# Sequence changes in a minibinder against a methyltransferase DNA-binding domain

The target was a methylated-DNA-[protein]-cysteine S-methyltransferase DNA binding domain-containing protein from unclassified Caldisericota, possibly just one domain of it.

Target sequence: MLYCVNYFGLELSVYVKDDMILKTSFSQNCKGIKNSGFQKDFEKFVLGDRKALNFTLGNIDDRLRKVYLKAIEIPYGFVSSYGDISLSIFGNKKYSRFVGYAMSVNHLPIIVPCHRVVNCNGSIGGFSSPIEIKLKLLGIEKVKVVNGKIGKAFFAHI

Starting binder, 68 residues: MDKRLEKLDDIFELLEGYEEYKGLGKDIYEIYGKMDNISSEELREAVRKLVSKVKNPEEEIYELIEEI

This is the structural model for those sequences.
Amino acid sequence: MLYCVNYFGLELSVYVKDDMILKTSFSQNCKGIKNSGFQKDFEKFVLGDRKALNFTLGNIDDRLRKVYLKAIEIPYGFVSSYGDISLSIFGNKKYSRFVGYAMSVNHLPIIVPCHRVVNCNGSIGGFSSPIEIKLKLLGIEKVKVVNGKIGKAFFAHI
Amino acid sequence: MDKRLEKLDDIFELLEGYEEYKGLGKDIYEIYGKMDNISSEELREAVRKLVSKVKNPEEEIYELIEEI
């Protein structure tokens, strides 16, 4: 079942089966159900309440699963780098390109917080991310971006 | 660690030294997306096509491709 929710003024499409969120996407024209009960359940879910809704990564590549589970550990209002995620998962920073790829194919934006993954020098960019949405989400989380860069105080160790 | 991913990233690391690398991002992601669903020879061919966009690639790049 497809639902449309409001996430801080952004419209998010949420695909659900058996109370499990399978996919999310940002959409300018969500054609799903707008339901105040689901909106509230989704807001509770985002705050960590798994009683009414949960999510699944589904049947995906084990390396992608590991990257997404690590990205989920980045707290609200903080960022981490592609290189630090590579280091944590693979034992070195060599696979930061693959982490960038994983973010580009993320089927659960918001739940898997790809917007919280940035370059180690604090610059926002990756080939795959719509920079406008990423900047908006970081602004919602009060992560300060100055001249395209995020200060070290916003970096979490995960 | 997956041997294909390791070998691909050895090659891509060498490619970082070429000016043309900045235009290869989409090609690199396409290779990651299909690397486990194709034969070794098909993967070698995909990487050769990517490397053909680079001017005068060093010999080590071709040697690493053959190790895929």
């Amino acid at each position: 079942m497809l639902y449309c929710v409001n996430y801080f003024g952004l419209e998010l499409s949420v695909y659900v089966k058996d109370d499990m969120i399978l996919k999310t996407s940002f959409s300018q024209n969500c054609k799903g159900i707008k339901n105040s009960g689901f909106q509230k359940d989704f807001e509770k879910f985002v705050l960590g309440d798994r009683k009414a809704l949960n999510f699944t990564l589904g049947n995906i590549d084990d390396r992608l699963r590991k990257v997404y589970l690590k990205a989920i550990e980045i707290p609200y209002g903080f960022v981490s780098s592609y290189g630090d995620i590579s280091l944590s998962i693979f034992g070195n920073k060599k696979y930061s390109r693959f982490v960038g790829y994983a973010m580009s194919v993320n089927h659960l934006p918001i739940i898997v917080p790809c917007h919280r993954v940035v370059n180690c020098n604090g610059s926002i960019g990756g080939f795959s991310s719509p920079i406008e949405i990423k900047l908006k989400l970081l602004g919602i989380e009060k992560v300060k971006v100055v001249n395209g860069k995020i200060g070290k105080a916003f970096f979490a160790h995960i | 660690m997956d041997k294909r991913l390791e070998k691909l990233d050895d090659i891509f690391e060498l490619l970082e030294g070429y000016e043309e690398y900045k235009g290869l991002g989409k090609d690199i992601y396409e290779i990651y997306g299909k690397m486990d669903n194709i034969s070794s020879e098909e993967l070698r061919e995909a990487v050769r096509k990517l490397v053909s966009k680079v001017k005068n690639p060093e010999e080590e790049i071709y040697e690493l491709i053959e190790e895929i």

The target site comprised helical residues Arg63, Tyr95, Arg97, Phe98, Gly100, Tyr101 and Ser104, and loop residues Asp61, Asn92, Lys94, Gly126 and Phe127. All structures and effects on binding were computed, with nothing measured. Each variant was built on and compared with the template, the best binder up to that point.

## Asp9Gly, Gly25Gln and Ser40Asn

Together, Asp9Gly, Gly25Gln and Ser40Asn were likely an improvement. In binder helix 1, Asp9 had rested against the target's Lys94 and Tyr95, whereas glycine only grazed Lys94. Gly25 in helix 2 had brushed the target's Phe127, but here glutamine found no lasting partner, and neither residue at position 40 in helix 3 did either. These contacts did not explain the gain, and all three changes entered the template with none singled out.

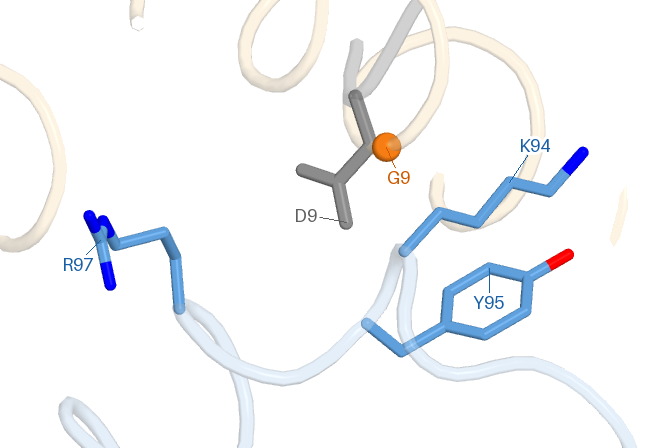
Asp9Gly beside the target's Lys94, Tyr95 and Arg97, with the old side chain gray, the new one orange and target residues blue. Throughout, dashed lines are the polar contacts of just the one model drawn; the text goes by what most predictions agree on, which may be fewer bonds.

## Tyr32Phe

Our model estimated that Tyr32Phe left binding about the same. Both rings at this helix 2 position lay against the target's Arg97, Phe98 and Tyr101, suggesting that the tyrosine hydroxyl added little. The template kept tyrosine.

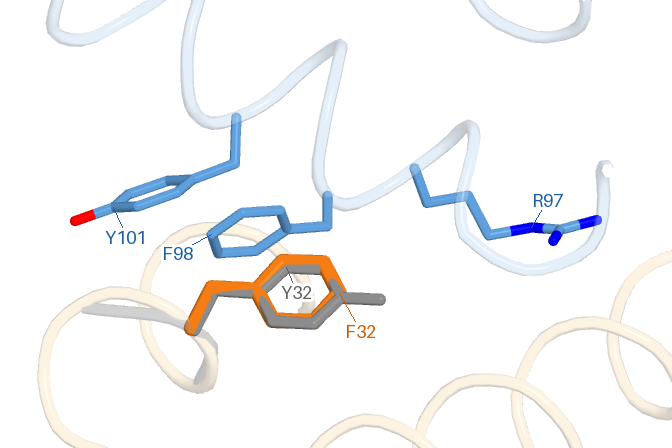
Tyr32Phe with the target's Arg97, Phe98 and Tyr101.

## Leu5Val

Binding after Leu5Val was predicted to be stronger. Leucine in helix 1 had touched the target's Phe90, Tyr95 and Phe98; valine gave up Phe90. Meanwhile, binder Asp2 gained packing and a backbone hydrogen bond with Tyr95, and binder Glu6 settled against the target's Lys94. The shorter hydrophobic side chain may have let this end of the helix sit closer. Val5 joined the template.

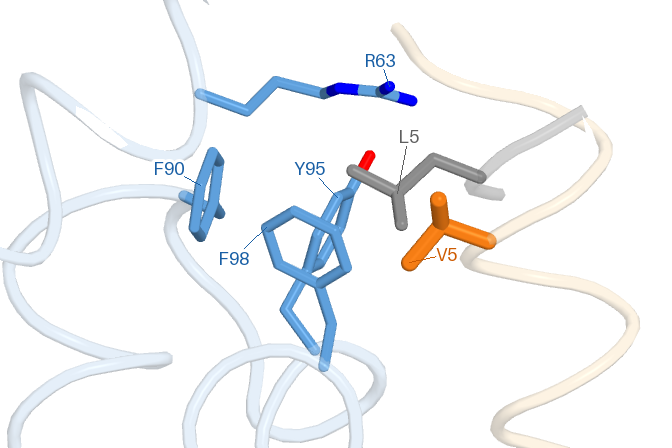
Leu5Val with the target's Arg63, Phe90, Tyr95 and Phe98.

## Phe12Gln

Phe12Gln was likely a major setback and was discarded. Like phenylalanine, glutamine in helix 1 leaned on the target's Arg97. However, binder Tyr21 lost its hydrogen bond to that arginine, and despite some new contacts, binder Asp2 and Asp10 lost packing. A flat aromatic ring probably supported the arginine better than a flexible amide did.

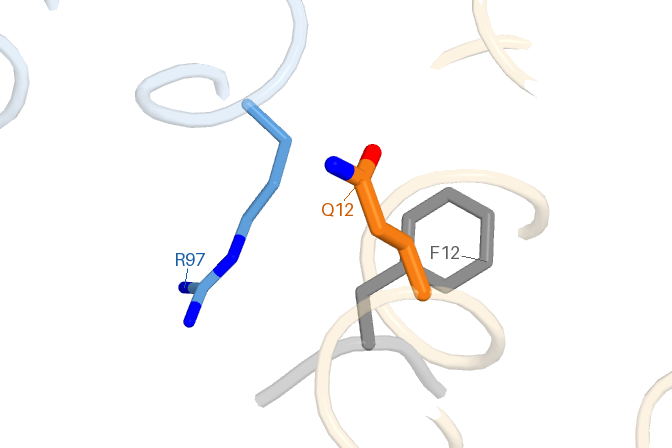
Phe12Gln with the target's Arg97.

## Asp10Phe

Our model estimated that Asp10Phe sharply diminished binding, so aspartate stayed. In helix 1 it had packed against the target's Lys94 and formed a salt bridge with it, while the uncharged ring hardly reached the lysine. Binder Glu13 picked up a bridge to Lys94, apparently too little compensation, and binder Glu6 lost its hydrogen bond to the target's Tyr95.

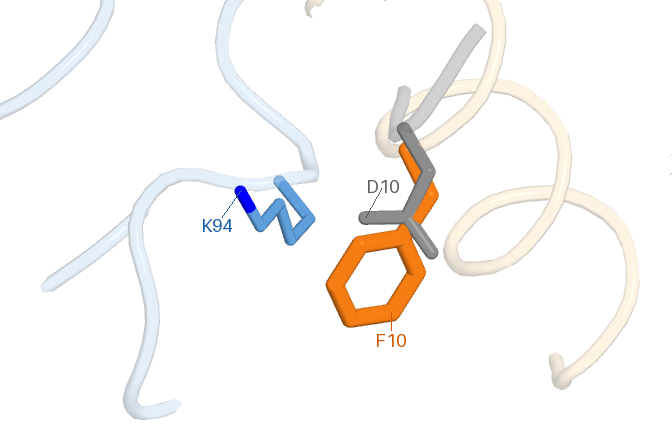
Asp10Phe with the target's Lys94.

## Gly9Glu, Gly33Arg and Met35Trp

Binding after Gly9Glu, Gly33Arg and Met35Trp was predicted to be far weaker, and none was kept. In the template, Gly9 had skimmed the target's Lys94 and Arg97, while in helix 2 Gly33 had skimmed its Tyr101 and Met35 had rested on its Phe98. Every replacement was larger, so crowding was plausible, but the variant could not be placed reliably on the target and no single cause emerged.

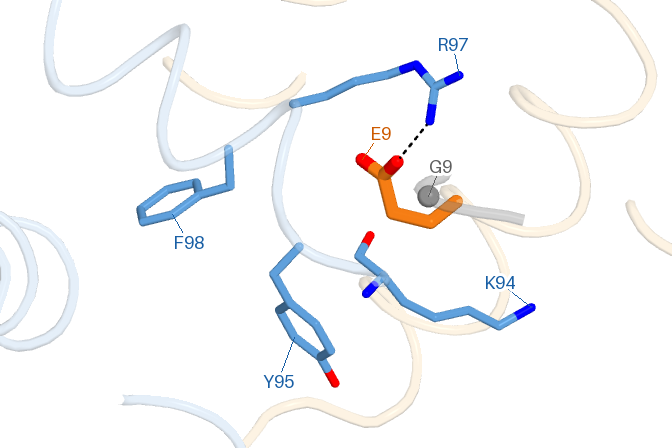
Gly9Glu with the target's Lys94, Tyr95, Arg97 and Phe98.

## Gln25Trp

Gln25Trp was likely a wash. In the current template, Gln25 lay against the target's Phe127 and hydrogen-bonded to its backbone. Tryptophan lost that bond but touched both Phe127 and the target's Arg97, perhaps trading a polar interaction for comparably useful packing. Glutamine remained.

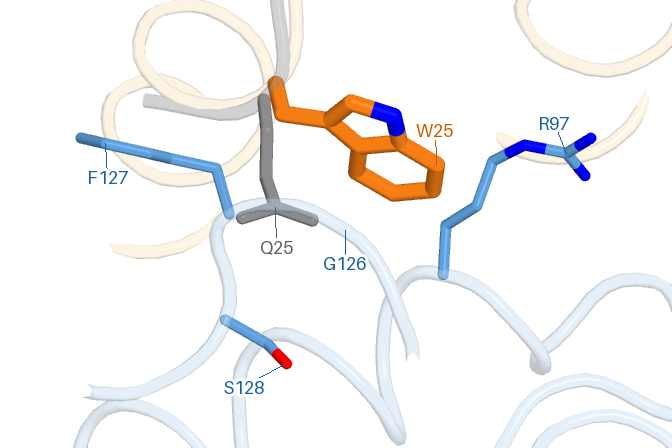
Gln25Trp with the target's Arg97, Gly126, Phe127 and Ser128.

## Tyr29His, Tyr32Phe and Asp36Ser

Our model estimated that Tyr29His, Tyr32Phe and Asp36Ser together greatly diminished binding, and the set was dropped. Tyr29 in helix 2 had covered the target's Gly100, Tyr101, Ser104 and Phe127; the smaller histidine touched Tyr101 and hydrogen-bonded to Ser104. In the binder's loop, serine replaced Asp36's salt bridge to the target's Arg63 with a hydrogen bond. Binder Met35 also left the target's Phe98.

Phe32 kept tyrosine's contacts and had made little difference alone on an earlier template. Suspicion therefore fell on positions 29 and 36, which this variant could not separate.

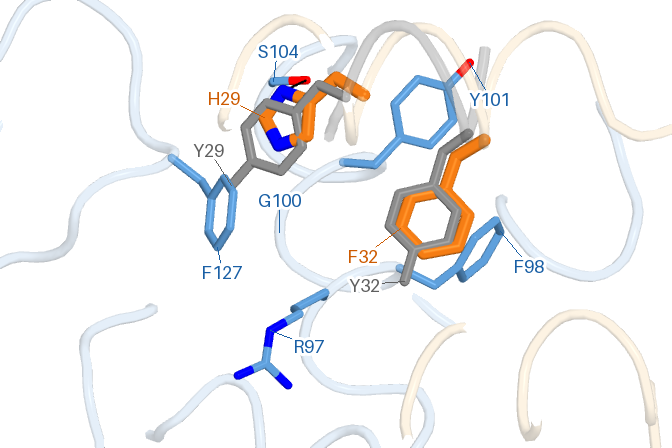
Tyr29His and Tyr32Phe with the target's Arg97, Phe98, Gly100, Tyr101, Ser104 and Phe127.

## Asp36Trp

Binding after Asp36Trp was predicted to be much weaker, so the template stood. Aspartate had paired with the target's Arg63, though it also sat near the like-charged Asp61. Tryptophan spread across the target's Asp61, Arg63, Leu64 and Phe98, while binder Asp2 and Glu6 lost packing. The salt bridge seemed worth more than the added surface, and the bulky ring may also have displaced helix 1.

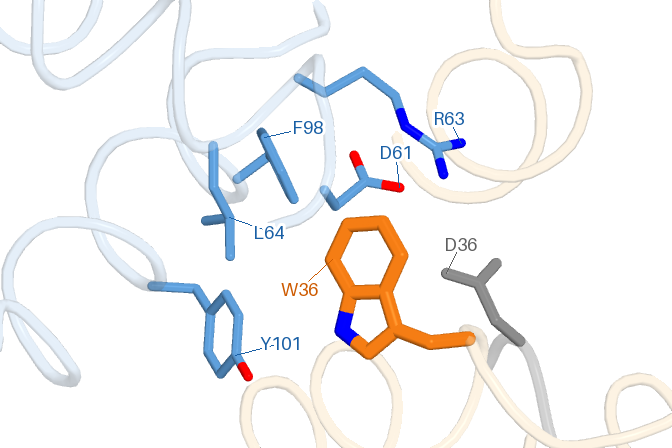
Asp36Trp with the target's Asp61, Arg63, Leu64, Phe98 and Tyr101.

## Tyr21Arg

Tyr21Arg was likely a severe setback and was not adopted. Tyrosine in helix 2 had hydrogen-bonded to the target's Arg97, whereas arginine, a poor acceptor, made no persistent target contact. Binder Asp2 and Glu6 lost contacts as binder Val5, Glu13 and Ile28 gained others, suggesting that the interface shifted without the tyrosine.

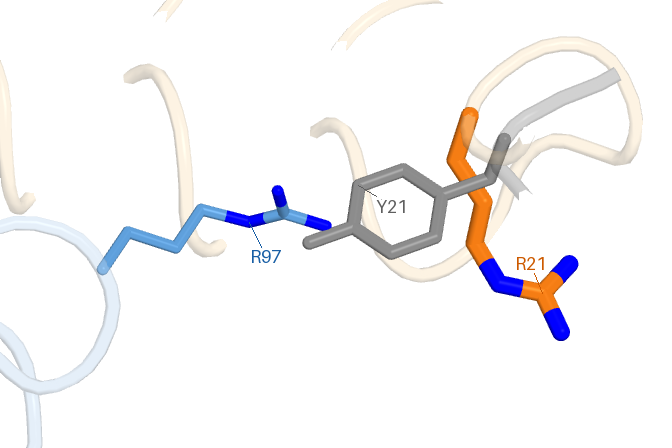
Tyr21Arg with the target's Arg97.

## Glu16Phe

Our model estimated that Glu16Phe diminished binding. Glutamate in helix 1 had formed a salt bridge with the target's Arg97, which phenylalanine only grazed. Although rings can stack on arginine, this position appeared better suited to a negative charge. Glu16 was retained.

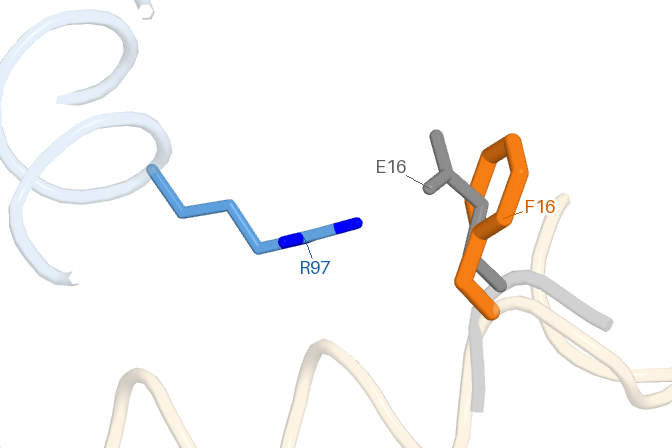
Glu16Phe with the target's Arg97.

## Glu6Leu, Glu16Ile and Asp36Asn

Binding after Glu6Leu, Glu16Ile and Asp36Asn was predicted to be far weaker, and all were set aside. Glu6 in helix 1 had lain against the target's Lys94 and Tyr95, hydrogen-bonding to the latter; Glu16 and Asp36 had paired with its Arg97 and Arg63. No trustworthy bound arrangement emerged. Removing so much negative charge opposite a basic surface was a plausible cause, though each change's share was unknown.

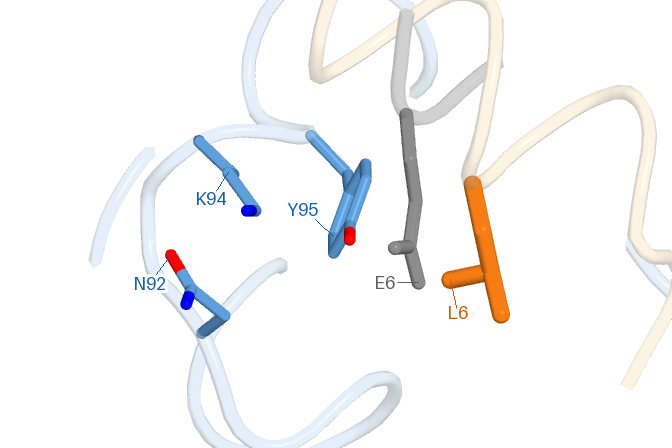
Glu6Leu with the target's Asn92, Lys94 and Tyr95.

## Tyr32Met

Tyr32Met was likely a setback, and tyrosine stayed. Methionine still reached the target's Arg97, Phe98 and Tyr101, and binder Ile28 gained contact with Arg97. However, binder Val5 slipped off Phe98 and Gln25 lost its packing on the target's Phe127. Since phenylalanine had been tolerated, this position seemed to prefer a rigid ring over a flexible hydrophobic chain.

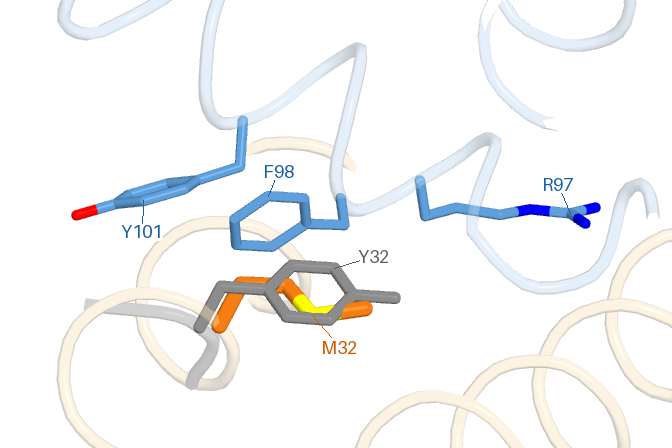
Tyr32Met with the target's Arg97, Phe98 and Tyr101.

## Glu13Lys, Tyr21Leu and Tyr32Gly

Our model estimated that Glu13Lys, Tyr21Leu and Tyr32Gly together severely diminished binding, so none was carried forward. Each original residue had engaged the target's Arg97: Glu13 in helix 1 by a salt bridge, Tyr21 by a hydrogen bond and Tyr32 by packing. Charge reversal, loss of a hydroxyl and removal of a ring could each have hurt, but the variant's placement was too uncertain to show how.

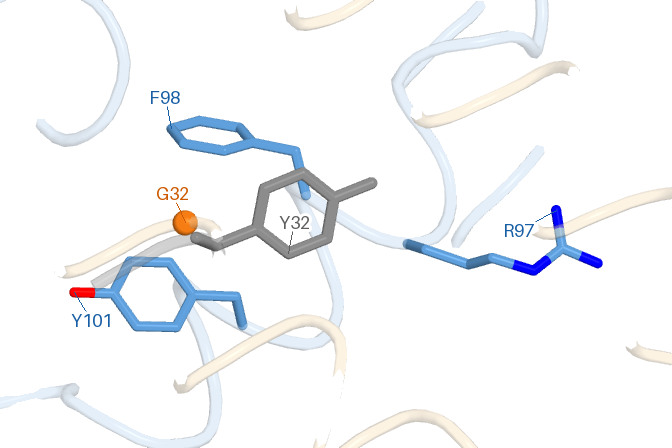
Tyr32Gly, overlaid on the template's pose, with the target's Arg97, Phe98 and Tyr101.

## Tyr21Thr

Binding after Tyr21Thr was predicted to be weaker, leaving the template unchanged. Threonine offered a hydroxyl but made no lasting target contact, probably because it was too short to reach the target's Arg97 as tyrosine had. Binder Met35 also lost its hold on the target's Phe98.

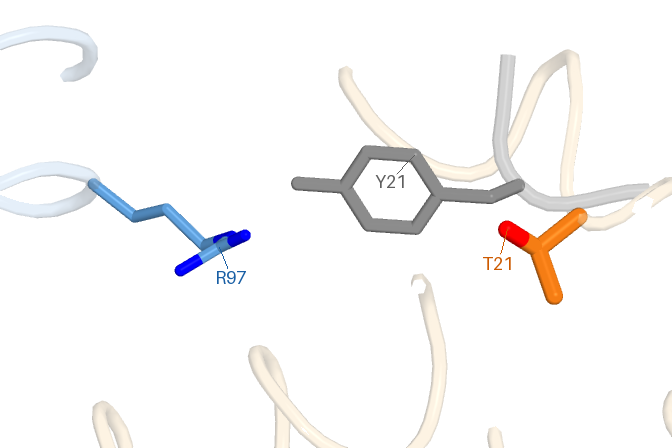
Tyr21Thr with the target's Arg97.

## Tyr21Glu

Tyr21Glu was likely a large setback and was not kept. Glutamate replaced tyrosine's hydrogen bond with a salt bridge to the target's Arg97, yet the surrounding contacts shifted just as with Tyr21Arg, including binder Asp2's losses at the target's Tyr95. Because either charge fared poorly, and threonine also fell short, tyrosine's shape and reach probably mattered more than charge.

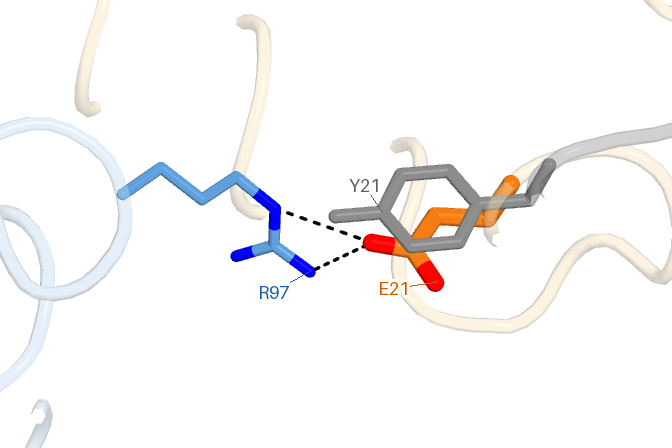
Tyr21Glu with the target's Arg97.

## The final design and what the target favored

The best design carried Leu5Val, Asp9Gly, Gly25Gln and Ser40Asn. It was predicted to bind far better than the starting binder, with a confidently modelled interface.

Final sequence: MDKRVEKLGDIFELLEGYEEYKGLQKDIYEIYGKMDNISNEELREAVRKLVSKVKNPEEEIYELIEEI

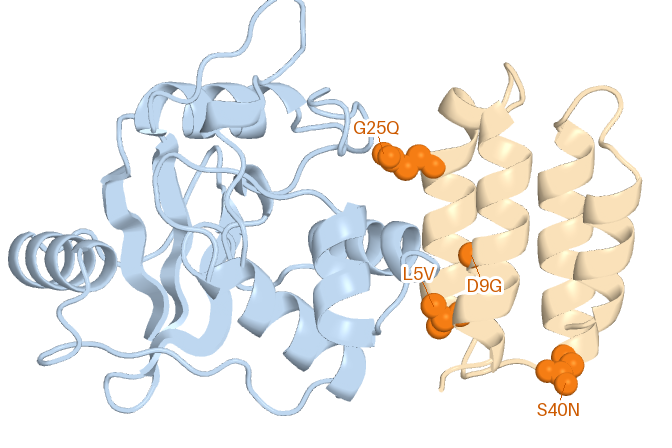
The final complex, with the target pale blue, the binder pale orange and side chains that differ from the start as orange spheres.

The predictions favored acidic binder residues facing the target's basic ones: Asp10 at Lys94, Glu16 at Arg97 and Asp36 at Arg63. Binder Asp2 and Glu13 also formed salt bridges, though neither was changed alone. Around the target's Arg97, they favored rings as well: phenylalanine at binder position 12, tyrosine at 21, and either at 32.

Against the target's Tyr95 and Phe98, valine was preferred to leucine at binder position 5, while position 25 accepted glutamine or tryptophan beside the target's Phe127. Binder Glu6, Tyr29 and Met35 also contributed contacts, but were changed only in combinations.

The predictions argued against swapping the tested salt bridges for bulky hydrophobic groups, replacing the rings around Arg97 with non-aromatic side chains, or adding bulk at binder positions 9, 33 and 35 all at once.